Student: The target is a bacterial HTH cro/C1-type domain-containing protein: MQIGKVVAIRIEQLCRQHGMTLNKLGTVSGVTQSTLYNIVSGASKNPTVSTVKKICDGLDISIVEFFDDDLFQNLEQEIE

The starting binder is an antibody Fv: VH: QITLKESGPTLVKPTQTLTLTCTVSGFSLSDYFVHWIRQPPGKALEWLGVILLFGYEGYNAAFMSRLTITKDNSKNQVVLTMNNMDPVDTATYYCARDLDGTPLLAYWGQGTLVTVSS VL: DIQMTQSPSSLSASVGDRVTITCKASQDVDDNLAWYQQKPGKAPKLLIYDASTLQTGVPDRFSGSGYGTDFTFTISSLQPEDIATYFCQQVDIDSSTFGQGTKLEIK

Backbone model:
């Protein structure tokens, strides 16, 4: 699975686990609704590390915790 | 061609549970969001909720205690369940798909009128 | 909880007139606003999104503008087929609010 899709899945999971709406996540993270929508819809295939870190700050988790999931173990190779 | 079609009962008695199915064609439910909207006769549109690619649900706060949206990607179906129906819930119910890259309702079903009465 | 206040609630105009409808949000929604046309017995049709971007296939007599809380929808030269109810919508990822609608009639 491509990393952009896995990041989208992880954001949905964490919002559900924290009882946080995606709208509120955008607000507390300082991420625009358009940016967050593009990530969770799969339109943004390469979310930046800075954007992921903002999302982590909004969820009050570490960036290590964000990536600590089995979803990230079966990623497709980025190098052609 | 992208299509959405609502199906289910057209008459429901007060207190019963409404179940509506949106059957989609021309796109995959793993790639697009599906929303439910209703419109009471002669009144404004009311957004009910959305289901995202991986099963996250967003609901209108006014309805969230009695509203569930689920989907089955293999059947191309999105299901709305609304508990404890009341005559004020009489409305045309629509499902709609978002526009590519924006959370906007570009593709709508024809709608189905659901009447709640004894 | 964002409220959308649309005005006027109804409007009569002649063919060829410039028509303006406004929508006000109870809080800042950036440009996350859409306009829909709904004819009797039909599903709404998306006309404008991101406050000012025309949907594909929509005639250029339709336009939108605004940012933040105040939004304007304009028909530059009203045509007979434009008889409909028009709705604004504030849209977020997992929530949405519609305006009350504006019923447009031809004199």
């Amino acid at each position: 699975m491509q990393i952009g899709k896995v990041v989208a899945i992880r954001i949905e999971q964490l919002c559900r686990q924290h009882g946080m709406t995606l709208n509120k996540l955008g607000t507390v993270s300082g991420v625009t609704q358009s940016t967050l929508y593009n990530i969770v819809s799969g339109a943004s295939k390469n979310p930046t590390v800075s954007t992921v870190k903002k999302i982590c700050d909004g969820l009050d988790i570490s960036i290590v915790e964000f990536f600590d999931d089995d979803l990230f173990q079966n990623l497709e190779q980025e190098i052609e | 061609q992208i299509t959405l079609k609502e199906s289910g009962p057209t008459l429901v008695k007060p207190t019963q549970t409404l179940t509506l199915t949106c059957t989609v064609s021309g796109f995959s439910l793993s790639d697009y969001f599906v929303h439910w909207i209703r419109q009471p006769p002669g009144k404004a549109l009311e957004w009910l909720g959305v289901i995202l690619l991986f099963g996250y649900e967003g609901y209108n706060a006014a309805f969230m205690s009695r509203l569930t949206i689920t989907k089955d990607n293999s059947k191309n179906q999105v299901v709305l369940t609304m508990n404890n129906m009341d005559p004020v819930d009489t409305a045309t119910y629509y499902c709609a798909r978002d526009l590519d890259g924006t959370p906007l309702l570009a593709y709508w079903g024809q709608g189905t009128l659901v009447t709640v009465s004894s | 909880d964002i409220q959308m206040t649309q005005s006027p609630s109804s409007l009569s105009a002649s063919v060829g007139d410039r028509v303006t409808i406004t929508c006000k949000a109870s809080q800042d929604v950036d440009d996350n606003l859409a306009w829909y046309q709904q004819k009797p017995g039909k599903a709404p049709k998306l006309l404008i999104y991101d406050a000012s971007t025309l949907q594909t296939g929509v005639p250029d007599r339709f336009s939108g503008s605004g940012y933040g809380t105040d939004f304007t929808f304009t028909i530059s030269s009203l045509q007979p087929e434009d008889i409909a109810t028009y709705f604004c919508q504030q849209v977020d990822i997992d929530s949405s609010t519609f305006g009350q609608g504006t019923k447009l009639e031809i004199k």

Where do they meet?

Tutor: Mostly on target helices. Binder residues carry H: for heavy or L: for light, target residues have no prefix, and numbering is sequential along each chain. CDR-H2 lies against Ala8, Ile9, Glu12 and Leu22. H:Phe33 covers Tyr37, Val40 and Ser41, while CDR-H3 also meets Tyr37. CDR-L3 reaches Leu22, Asn23, Gln33, Leu36 and Tyr37. Each effect is judged from a predicted interface, so structures and outcomes alike are computed, not measured.

Student: Would you expect H:p.Glu57Met + H:p.Pro103Ala to loosen the binder's hold?

Tutor: Yes, the predicted hold loosens greatly, so the starting design stays. There, H:Glu57 only grazes Arg16, while H:Pro103 in CDR-H3 rests against Tyr37. The variant cannot be placed reliably on the target. Losing proline's packing and rigidity may matter, but this trial cannot separate the edits.

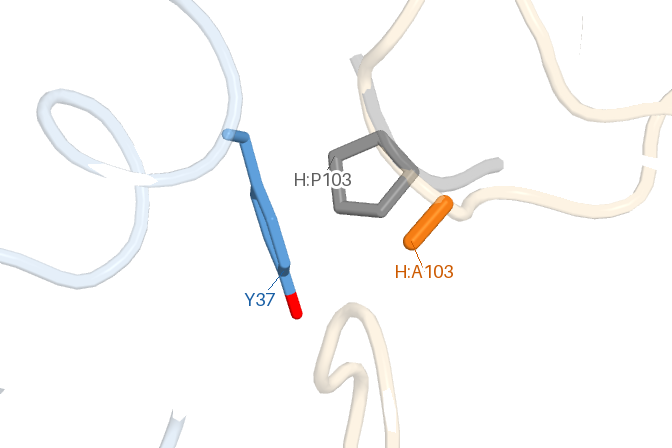
H:p.Pro103Ala beside Tyr37, with the old side chain gray, the new one orange and the target blue. In every panel, a dashed line is a polar contact in that particular model; the description keeps to bonds found in a majority of the models.

Student: Does H:p.Leu105Ile + L:p.Asp92Gln strengthen binding?

Tutor: Yes, it strengthens predicted binding, and both edits carry forward. Position H:105 in CDR-H3 has no lasting target contact either way. In CDR-L3, L:Gln92 keeps aspartate's hydrogen bond to Asn23 and adds packing against it. Elsewhere, H:Gly55 gains a backbone hydrogen bond to Glu12 and H:Tyr56 reaches Thr21, though some other packing is lost. Neither edit can take the credit alone.

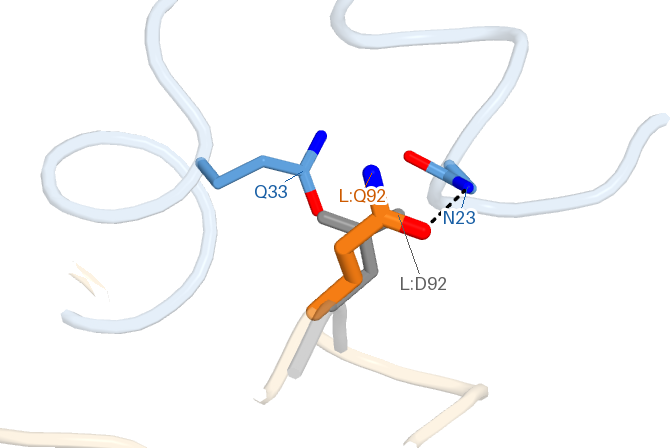
L:p.Asp92Gln with target Asn23 and Gln33.

Student: Does the H:p.Gly55Glu variant enhance binding?

Tutor: No, modelled binding is essentially unaltered, so glycine stays. Its backbone hydrogen bonds to Glu12 and Arg16 give way to glancing contact, and H:Phe54 leaves Ala8. New hydrogen bonding from H:Ser30 to Lys5 may help offset those losses.

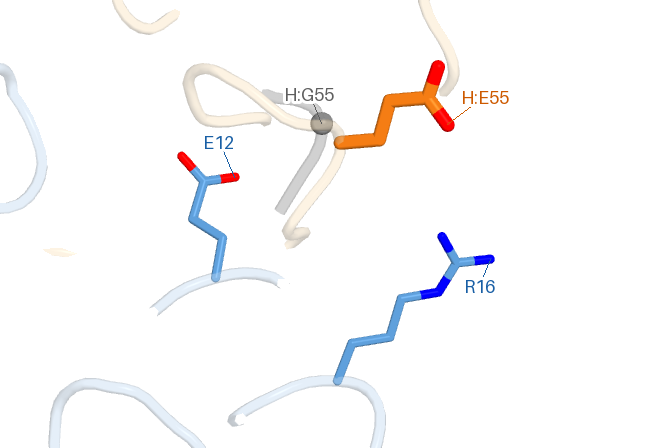
H:p.Gly55Glu with target Glu12 and Arg16.

Student: Say whether H:p.Leu52Gly + H:p.Leu99Ile hurts or helps.

Tutor: It hurts predicted binding badly and is dropped. H:Leu52 in CDR-H2 packs against Val40, whereas glycine merely brushes Glu12. In CDR-H3, the backbone hydrogen bond from H:Leu99 to Tyr37 disappears with isoleucine, and H:Phe33 also loses Ser41. A hydrophobic gap, a loop disturbed by isoleucine's branching, or both could be responsible.

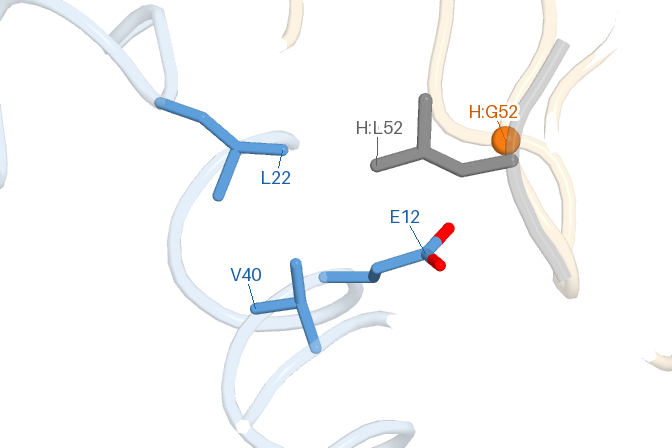
H:p.Leu52Gly with target Glu12, Leu22 and Val40.

Student: Is H:p.Tyr56Val deleterious to binding?

Tutor: Yes, strongly deleterious in the prediction, so tyrosine stays. This CDR-H2 residue lies against Glu12, Cys15, Thr21 and Leu22, with hydrogen bonds to Glu12 and the backbone of Leu22. Valine makes neither bond and packs only against Glu12 and Arg16. It seems too short to bridge across to Leu22.

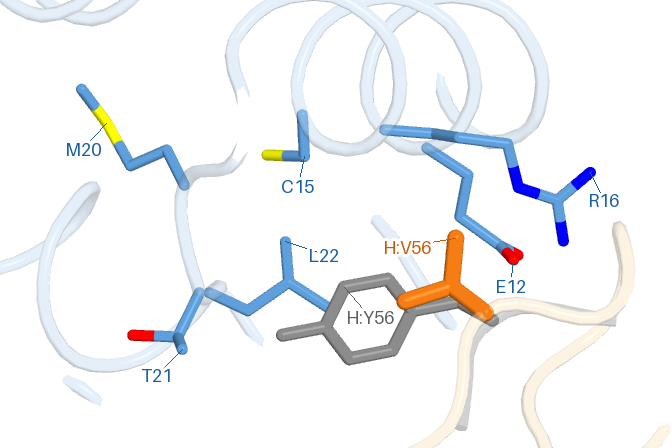
H:p.Tyr56Val with target Glu12, Cys15, Arg16, Thr21 and Leu22.

Student: How is the thermodynamic favourability of binding affected by L:p.Gln92Tyr + L:p.Ile93Tyr?

Tutor: It is predicted to fall steeply, and neither edit is kept. In the best design so far, L:Gln92 hydrogen-bonds to Asn23, and L:Ile93 nestles among Leu22, Gln33, Leu36 and Tyr37. Adjacent tyrosines might overcrowd that patch, but the variant has no trustworthy bound arrangement to confirm this.

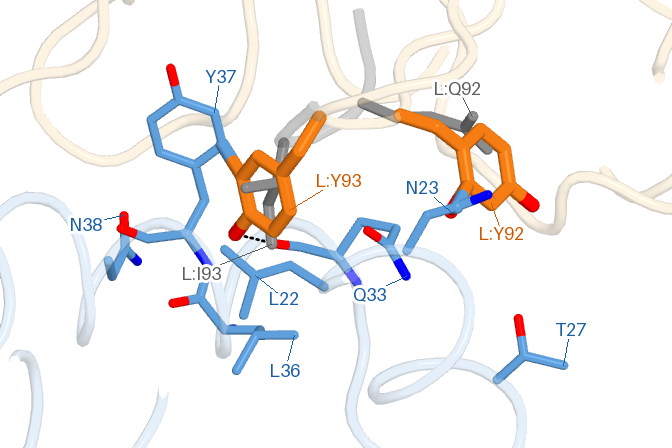
L:p.Gln92Tyr + L:p.Ile93Tyr with target Leu22, Asn23, Gln33, Leu36 and Tyr37.

Student: Would you expect H:p.Gly55Lys + L:p.Asp94Gly to loosen the hold?

Tutor: Yes, the computed hold is far looser, so the pair is discarded. H:Lys55 keeps glycine's backbone hydrogen bonds to Glu12 and Arg16. In CDR-L3, however, L:Asp94 hydrogen-bonds to the backbone of Leu22 and Asn23, and glycine there makes no persistent contact. That suggests the missing carboxylate is costly, although the lysine may contribute.

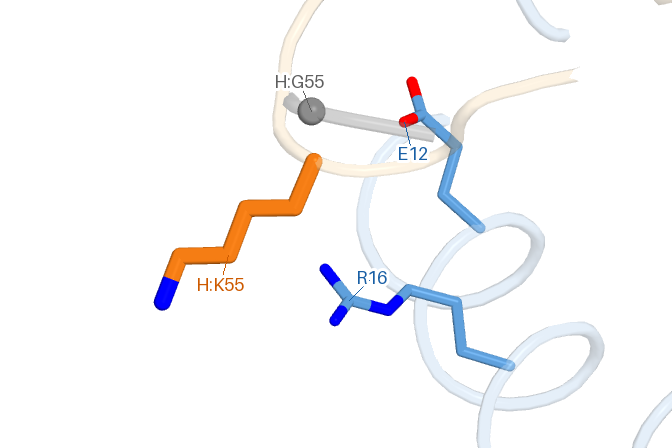
H:p.Gly55Lys with target Glu12 and Arg16.

Student: Does L:p.Asp94Glu strengthen binding?

Tutor: No, predicted binding gets weaker, and aspartate stays. Glutamate still bonds to the backbone of Leu22 and Asn23, and even adds packing against both and Thr21, so the contacts do not explain the decline. Perhaps the longer, more flexible side chain costs more to hold in place.

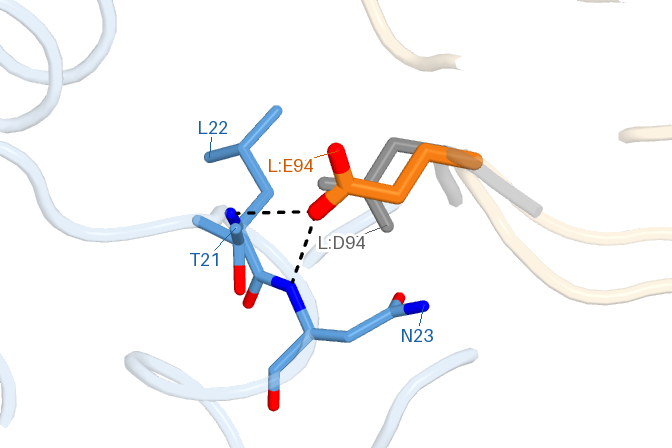
L:p.Asp94Glu with target Thr21, Leu22 and Asn23.

Student: Does the H:p.Leu104Asn variant enhance binding?

Tutor: Yes, it enhances modelled binding and carries forward. Neither residue at this CDR-H3 position steadily touches the target. Elsewhere, H:Phe54 trades Glu12 for Lys5, L:Asp94 gains packing against Leu22, and H:Asp31 loses its salt bridge to Lys5. These mixed shifts offer no clear explanation; the effect may be indirect, through loop shape.

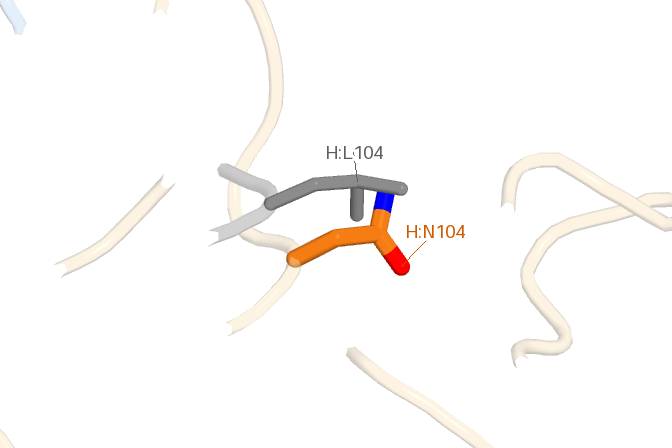
H:p.Leu104Asn, with no target residue near enough to draw.

Student: Say whether H:p.Phe54His hurts or helps.

Tutor: Neither, according to the prediction, so phenylalanine remains. Its ring in CDR-H2 lies on Lys5, Ala8 and Ile9, and histidine retains Lys5 and Ile9. A smaller, more polar aromatic ring apparently covers this helix about as well.

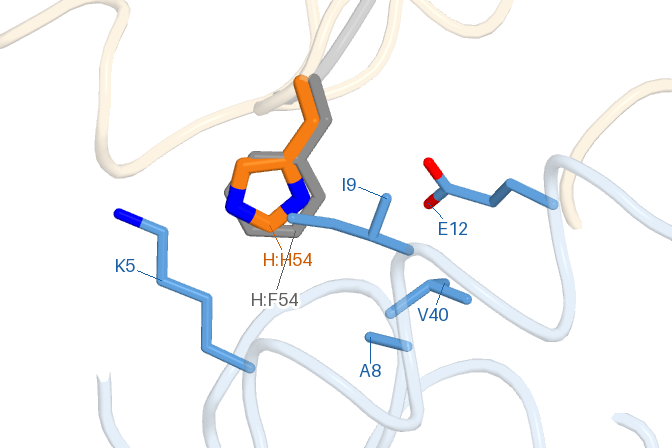
H:p.Phe54His with target Lys5, Ala8, Ile9 and Glu12.

Student: Is L:p.Gln92Gly deleterious to binding?

Tutor: No, it is predicted to be advantageous and joins the best design so far. Glutamine packs against Asn23 and Gln33, which glycine hardly reaches. But L:Asn32 now packs against and hydrogen-bonds to Gln33, and the backbone of L:Val91 bonds to it too. Meanwhile, the hydrogen bonds from L:Ile93 to Gln33 and H:Tyr56 to Leu22 disappear. Removing the side chain may let its neighbours settle around Gln33.

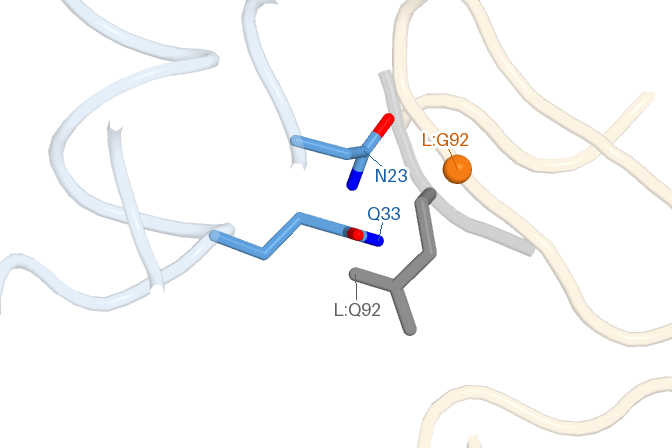
L:p.Gln92Gly with target Asn23 and Gln33.

Student: How does L:p.Ser95Gly affect the thermodynamic favourability of binding?

Tutor: Computed favourability goes down, so serine is retained. L:Ser95 packs against Asn23, while glycine offers a backbone hydrogen bond instead. That may not repay the lost packing and the extra flexibility at this point in CDR-L3.

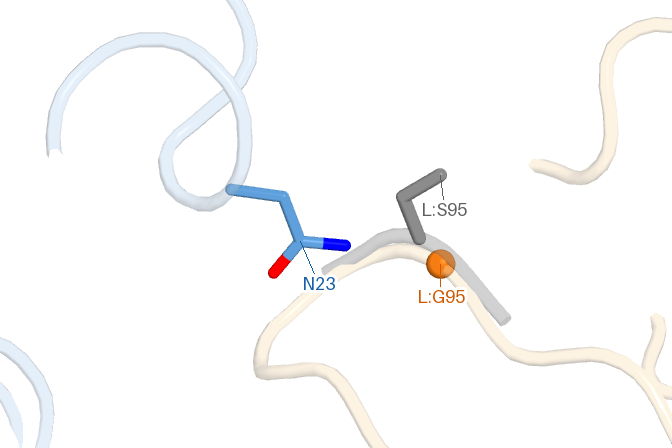
L:p.Ser95Gly with target Asn23.

Student: Would you expect H:p.Leu52Asn + L:p.Ile93Gln to loosen the hold?

Tutor: Yes, the predicted hold loosens sharply, and both edits are set aside. H:Leu52 sits against Val40, while L:Ile93 contacts Gln33, Leu36 and Tyr37 and bonds through its backbone to Asn23. Polar amides probably suit these largely hydrophobic surfaces poorly, but the variant's placement is uncertain and neither edit is isolated.

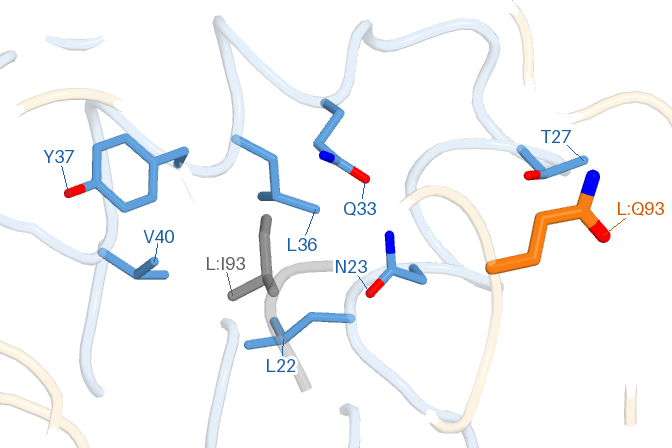
L:p.Ile93Gln laid onto the earlier design's pose, with target Asn23, Gln33, Leu36 and Tyr37.

Student: Does H:p.Phe54Ile strengthen binding?

Tutor: No, modelled binding gets much weaker, so phenylalanine stays. Isoleucine keeps Ile9 and gains packing and a backbone hydrogen bond with Glu12, but loses Lys5 and Ala8, while H:Leu52 comes off Val40. Since histidine is tolerated, a flat ring seems to matter more here than hydrophobicity alone.

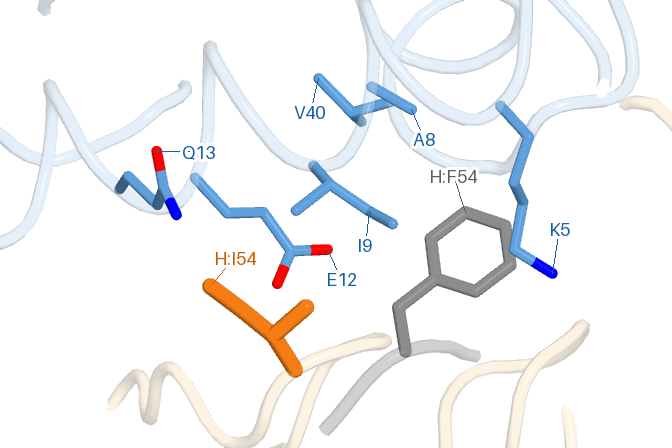
H:p.Phe54Ile with target Lys5, Ala8, Ile9, Glu12 and Val40.

Student: Does the H:p.Tyr56Phe + H:p.Gly58Asn variant enhance binding?

Tutor: No, it greatly reduces predicted binding and is not kept. Tyrosine spans Glu12 and Leu22, whereas phenylalanine lies on Glu12 and Gln13. H:Gly58 has no stable contact, and asparagine only skims Thr21. H:Leu52 also loses Val40, and the backbone of L:Asp94 loses its bond to Asn23. Either removing the hydroxyl or replacing a flexible glycine could displace CDR-H2.

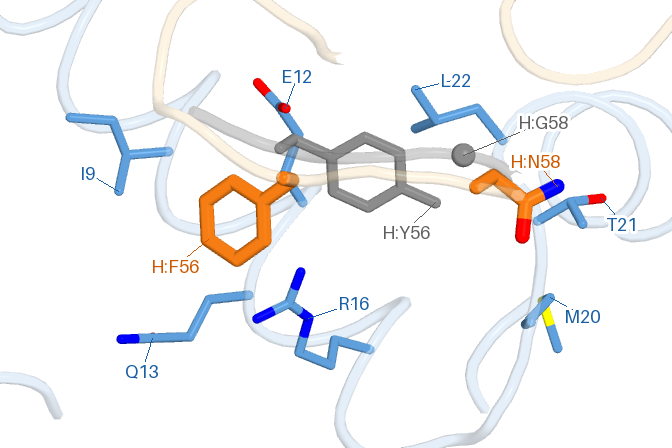
H:p.Tyr56Phe + H:p.Gly58Asn with target Glu12, Gln13, Thr21 and Leu22.

Student: Which design comes out best overall?

Tutor: The one carrying H:p.Leu104Asn + H:p.Leu105Ile + L:p.Asp92Gly relative to the start. Its predicted binding is far better, and its interface is modelled with confidence: VH: QITLKESGPTLVKPTQTLTLTCTVSGFSLSDYFVHWIRQPPGKALEWLGVILLFGYEGYNAAFMSRLTITKDNSKNQVVLTMNNMDPVDTATYYCARDLDGTPNIAYWGQGTLVTVSS VL: DIQMTQSPSSLSASVGDRVTITCKASQDVDDNLAWYQQKPGKAPKLLIYDASTLQTGVPDRFSGSGYGTDFTFTISSLQPEDIATYFCQQVGIDSSTFGQGTKLEIK

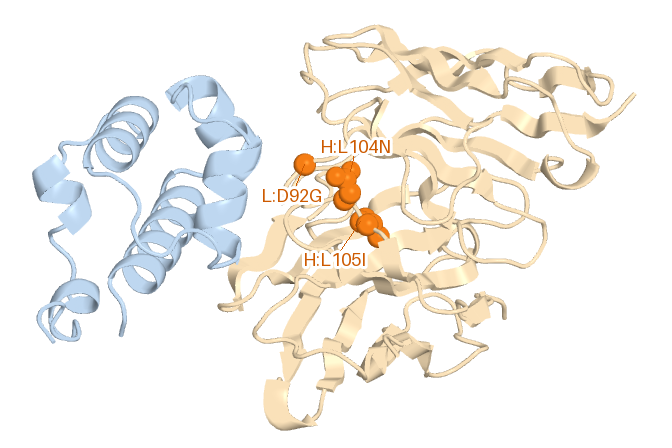
The final complex, with the target pale blue, the binder pale orange and side chains that differ from the start as orange spheres.

Student: What does this target want from a binder?

Tutor: The predictions favour an aromatic ring at H:54 over Lys5 and Ile9, and tyrosine at H:56 spanning Glu12 and Leu22. In CDR-L3, they favour aspartate at L:94 against the backbone of Leu22 and Asn23, serine at L:95, and glycine at L:92, which may leave room around Gln33. Away from direct contact, asparagine is preferred to leucine at H:104.

Paired edits suggest, less firmly, keeping hydrophobic H:Leu52 on Val40, L:Ile93 on Leu36 and Tyr37, and H:Pro103 on Tyr37. H:Phe33, H:Asp98 and H:Thr102 also engage Tyr37, though no trial varies them. The predictions argue against swapping the CDR-H2 rings for branched aliphatic side chains, lengthening L:Asp94 or trimming L:Ser95, and, more tentatively, against bulky or polar replacements for L:Ile93.